Q: What is the target, and where does the binder sit?

A: It is an ASCH domain-containing protein. The site combines its N-terminal tail, neighbouring loops and parts of its strands, which face the two long helices of an 81-residue minibinder. All structures and binding outcomes here are computed, not measured.

Q: The target sequence is: MEKDVLTLHLAEPWYSMIVSAEKMEEYREIKPHWIKRLTTNCEVPYDVAAETHYGEVLYRPYTQVLFVKGYPKGNKPSVEKKIVDITIGKPKKGLCPKEFLNKEYFIIKFK

The starting binder is: NEREEILEAIYRALRALWDYLDPILSGVNDEIYEVLAIIAEAGGGAPEEDYERLRELLRERRELIRTLRKIAQMMREVANA

Each trial changes the best design so far, the template. True or false: D22->V/A72->R changes predicted binding very little.

A: True, so the template stays. Binder position 22 loses its hydrogen bond to target N41, as valine has no polar group to offer. R72 keeps alanine's contact with target P61 and adds a hydrogen bond to the Y59 backbone, while binder Y11 gains contacts with target K3 and D4. Gains and losses may cancel.

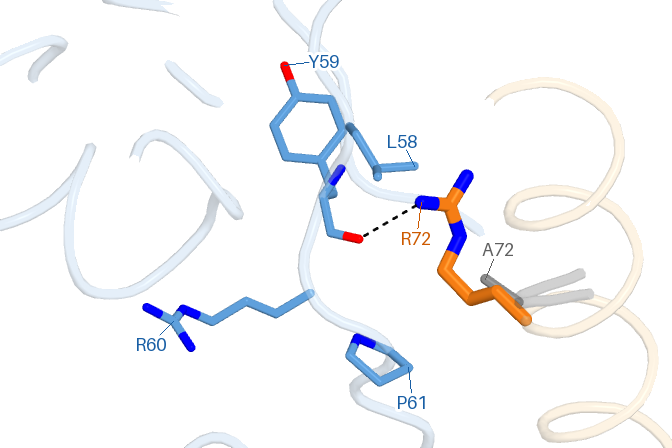
A72->R beside target Y59 and P61, with the old side chain gray, the new one orange and target residues blue. Throughout, dashed lines are the polar contacts of just the one model drawn; the text goes by what most predictions agree on, which may be fewer bonds.

Q: Is A9->E/Y33->F/P47->S likely to make the binder stickier?

A: No, predicted binding is about the same, and none is kept. Binder positions 9 and 47 have no lasting target contact before or after. In the first helix, Y33 rests on target P45, and F33 spreads across E43, V44 and P45 without evident benefit.

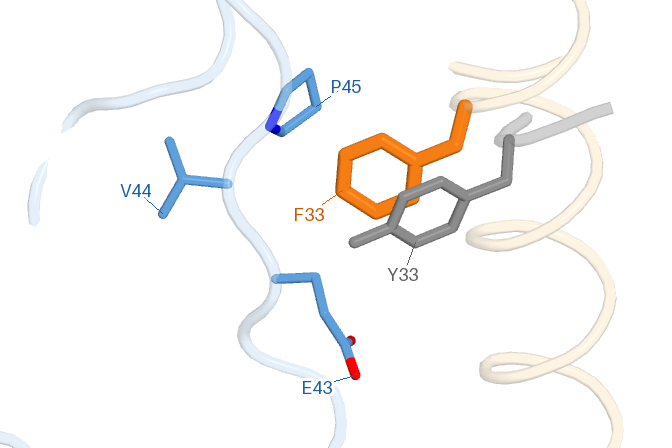
Y33->F with target E43, V44 and P45.

Q: How should L25->F/A72->L rank against the template?

A: Far below it in predicted binding, so it is dropped. In the template, binder L25 lies against target N41 and A72 against P61. The variant cannot be placed with confidence, leaving the cause unclear. Both side chains grow, but position 72 has already accepted arginine, so size alone is a poor explanation there.

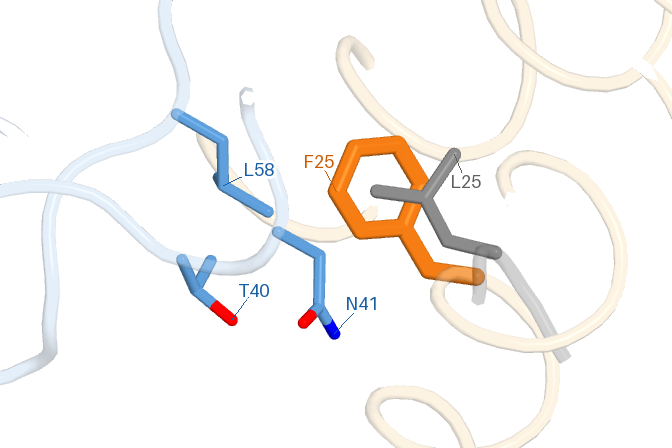
L25->F near target T40, N41 and L58.

Q: Would switching to I32->W/L58->W improve our binder?

A: No, it is predicted to be a lateral move, and the template stands. Binder I32 touches target V44, whereas W32 finds no stable partner, and binder N29 also loses V44. Binder position 58 stays off the target with either residue. A new salt bridge from binder R61 to target E51 may compensate.

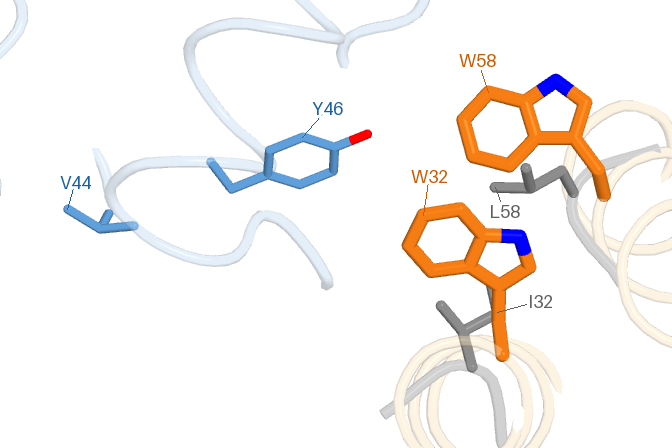
I32->W/L58->W with target V44 and Y46.

Q: True or false: D22->N/Y33->L makes little difference to predicted binding.

A: False; it improves, and this becomes the template. Binder N22 keeps the hydrogen bond to target N41 and adds one involving backbone. An amide both donates and accepts hydrogen bonds, which may suit this polar loop better than aspartate. L33 still rests on target P45, and binder L36 gains target V48. Neither substitution can be credited alone.

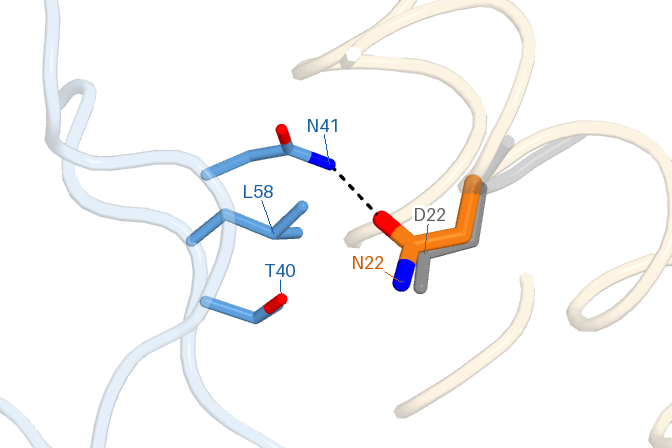
D22->N with target T40, N41 and L58.

Q: Is R61->V/A72->S/A79->V likely to tighten binding?

A: No, predicted binding is far weaker, and the variant is discarded. In the template, these second-helix residues touch target V44, P61 and T63, respectively. No reliable arrangement emerges for the variant. Losing arginine's reach or crowding T63 with a branched valine could matter, but the culprit is unresolved.

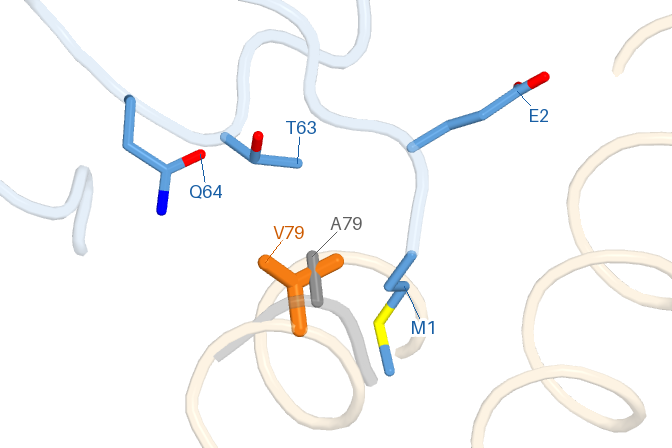
A79->V near target M1, E2, T63 and Q64.

Q: Where should E8->Q/I65->V rank?

A: Level with the template in predicted binding, so neither is adopted. Binder Q8 still lies against target M1 but lacks glutamate's hydrogen bond to its backbone. V65, one carbon shorter than isoleucine, keeps the contact with target E56.

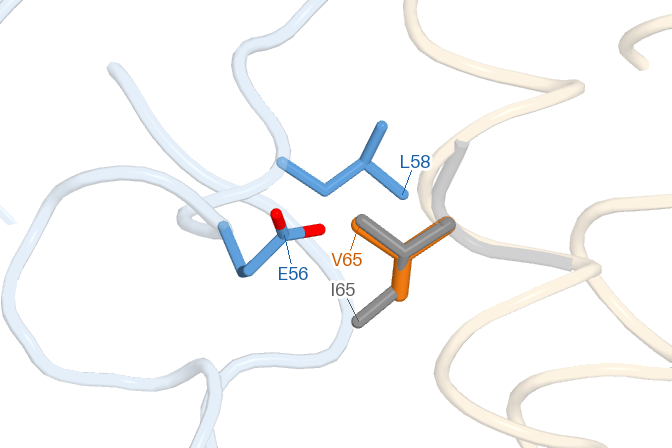
I65->V with target E56 and L58.

Q: Would R12->K/N80->Q be an upgrade?

A: Yes, a predicted improvement, and it is the new template. Binder R12 only grazes target E2, while K12 settles against it. Near the binder's end, N80 hydrogen-bonds to target Q64; the longer Q80 instead reaches the backbone of T63 and I83, keeping contact with K82. Binder Y11 also gains target K3 and hydrogen bonds to D4. Glutamine's reach is a plausible contributor, though it is not isolated.

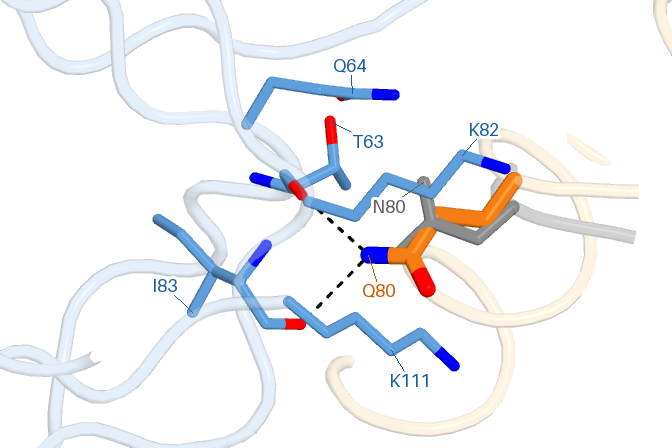
N80->Q with target T63, Q64, K82 and I83.

Q: True or false: E8->Q/A37->E leaves predicted binding much as it is.

A: True, and the template is unchanged. Binder E8 touches target M1 and sits near the similarly charged E2. Q8 removes that pairing of negative charges but only brushes both residues. Binder position 37 makes no sustained contact as alanine or glutamate.

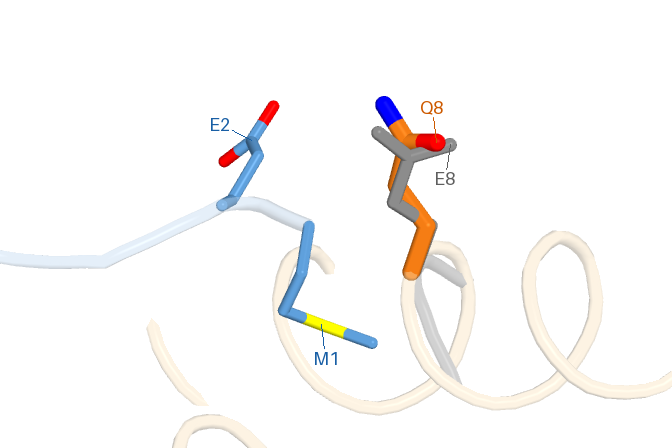
E8->Q with target M1 and E2.

Q: Is K12->R/A72->S likely to make it stickier?

A: No, likely unchanged, so both are set aside. Binder R12 adds a salt bridge to lysine's contact with target E2, and binder R62 gains one with target E51, yet these bring no clear predicted benefit. S72 touches target P61 as alanine does, which suggests serine alone does not explain the earlier R61->V/A72->S/A79->V result.

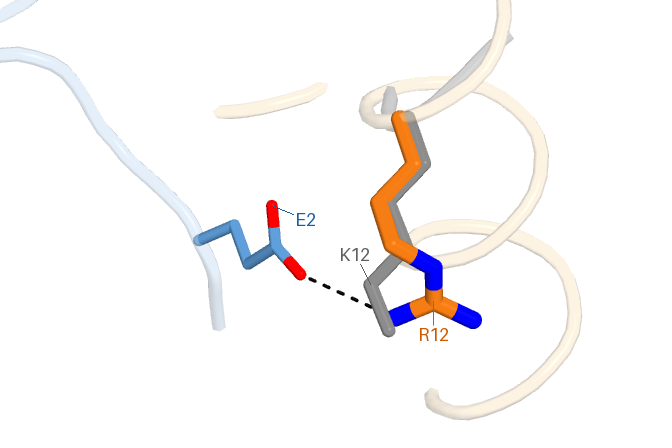
K12->R with target E2.

Q: How should E8->P/R76->A/A79->R compare with the template?

A: It falls far below in predicted binding and is not kept. Binder R76 hydrogen-bonds to the target Y62 backbone and lies across T63 and I83; alanine loses all of this. R79 keeps T63 but loses target K3. P8 hardly reaches target M1, and binder Y11 leaves E2 and K3. Proline may distort the first helix, so the loss cannot be pinned on R76 alone.

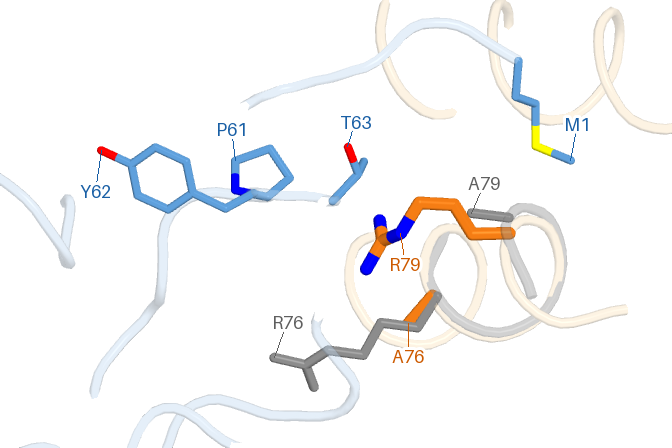
R76->A/A79->R near target P61, Y62 and T63, with the old binder laid onto the new pose.

Q: Would moving to K12->R/L25->F/V78->I help?

A: No, it is a predicted setback, and the template holds. Binder R12 forms a salt bridge with target E2, and I78 meets M1 more fully than valine. However, F25 contacts target L58 in place of N41, and binder N22, S26 and N29 lose backbone-mediated hydrogen bonds with N41. The ring may displace the helix from that loop, consistent with both F25 variants faring poorly.

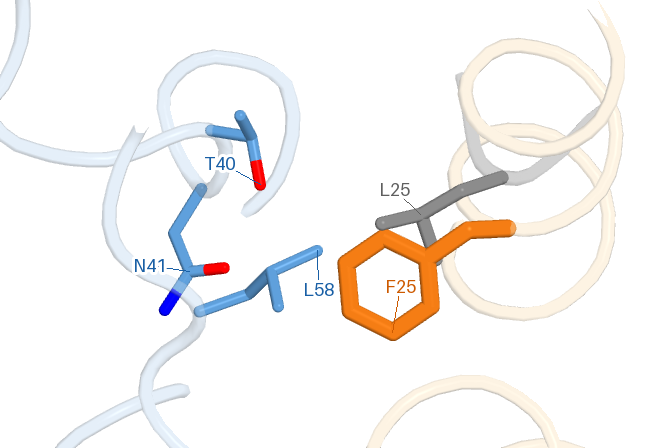
L25->F with target T40, N41 and L58.

Q: True or false: E8->Q/K12->R/E34->R barely alters predicted binding.

A: False; it improves, giving a new template. Binder Q8 keeps target M1 without placing a negative charge near E2, R12 adds a salt bridge to E2, and Y11 gains M1. Position 34 has no lasting target contact either way. E8->Q and K12->R each appeared in level variants, so their combination, or the more positive overall charge with R34, may be responsible.

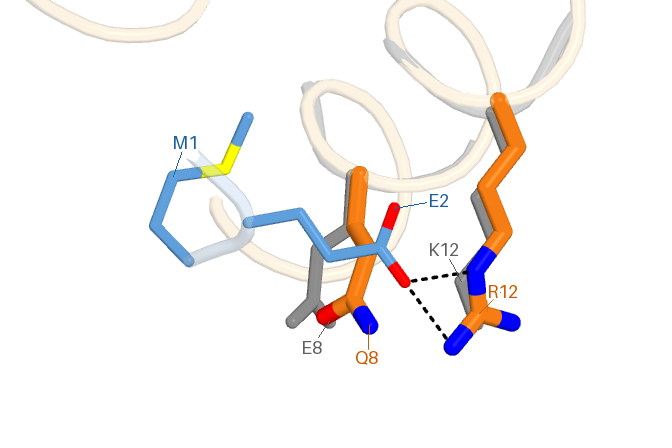
E8->Q/K12->R with target M1 and E2.

Q: Is L33->F/R69->Y likely to strengthen binding?

A: No, it is likely far weaker, and we keep the template. Binder F33 extends from target P45 onto E43 and V44, as it did in an earlier level variant. R69 donates hydrogen bonds to the backbone of target G55 and V57, whereas Y69 merely skims L58 and D85. Binder R15 also loses its salt bridge to target E2. Losing R69 is the likelier cause.

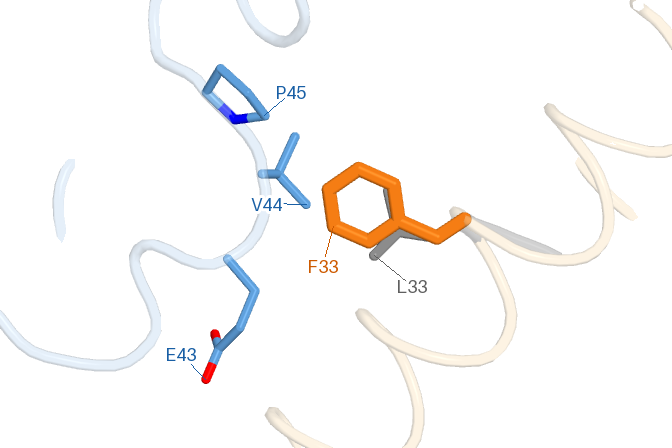
L33->F with target E43, V44 and P45.

Q: How should L7->F/R69->Q be ranked?

A: Below the template in predicted binding, so it is passed over. Binder F7 touches target M1 as leucine does, but Y11 loses target K3, D4 and T63. Q69 keeps the hydrogen bond to the target V57 backbone and loses G55. This suggests a shorter, neutral amide only partly replaces arginine, although the changes near the tail may also count.

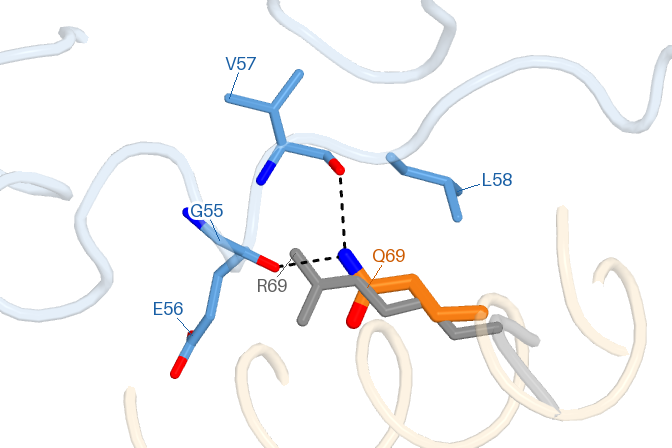
R69->Q with target G55, E56, V57 and L58.

Q: Would Y11->S/L36->V improve on the template?

A: No, binding is predicted to weaken, so neither is retained. Binder Y11 lies against target M1, E2, K3 and T63 and hydrogen-bonds to D4; the small serine only grazes E2. Binder E4 and R12 lose their hold on the tail too. V36 trades a faint contact with target P45 for packing against Y46. The missing ring probably explains more of the decline.

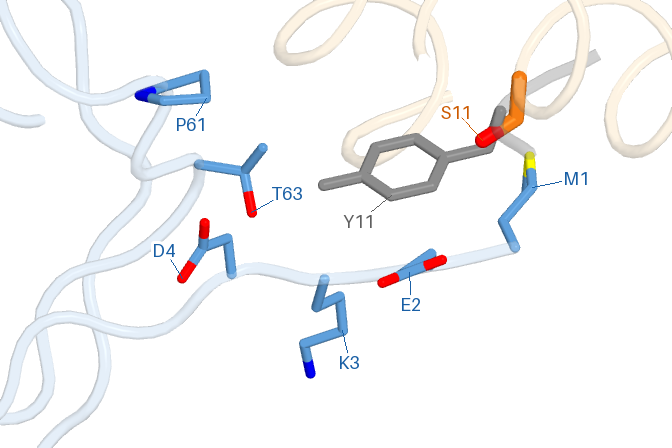
Y11->S with target M1, E2, K3, D4 and T63.

Q: Which design is best overall?

A: The one carrying E8->Q/D22->N/Y33->L/E34->R/N80->Q, with position 12 back at its original arginine. Its predicted binding is far better than the start's, and its interface is modelled with confidence.

Its sequence is: NEREEILQAIYRALRALWDYLNPILSGVNDEILRVLAIIAEAGGGAPEEDYERLRELLRERRELIRTLRKIAQMMREVAQA

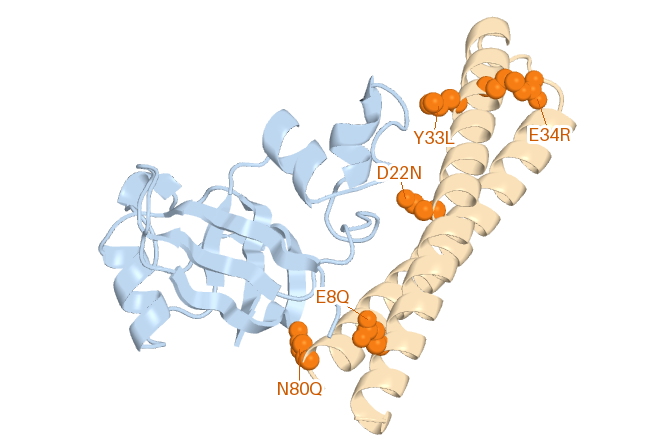
The final complex, with the target pale blue, the binder pale orange and side chains that differ from the start as orange spheres.

Q: What does this target want from a binder?

A: At the target's tail, the predictions favor a large aromatic hydrogen-bond donor at binder position 11, arginines at 12 and 15 facing the acidic E2 and D4, and a neutral Q8 in that company. Around target N41, they favor polar N22, S26 and N29 beside leucine at 25. Binder W18 covers target T40, L58 and P61, and L33 meets P45, though these preferences are less well established.

On the second helix, they favor long hydrogen-bond donors that reach target backbone: R69 for G55 and V57, R76 for Y62, and Q80 for T63 and I83. Since substitutions came in groups, individual roles remain inferences. The predictions argue against phenylalanine at 25, shrinking Y11, replacing R69 or R76, proline at 8, and larger residues at 79.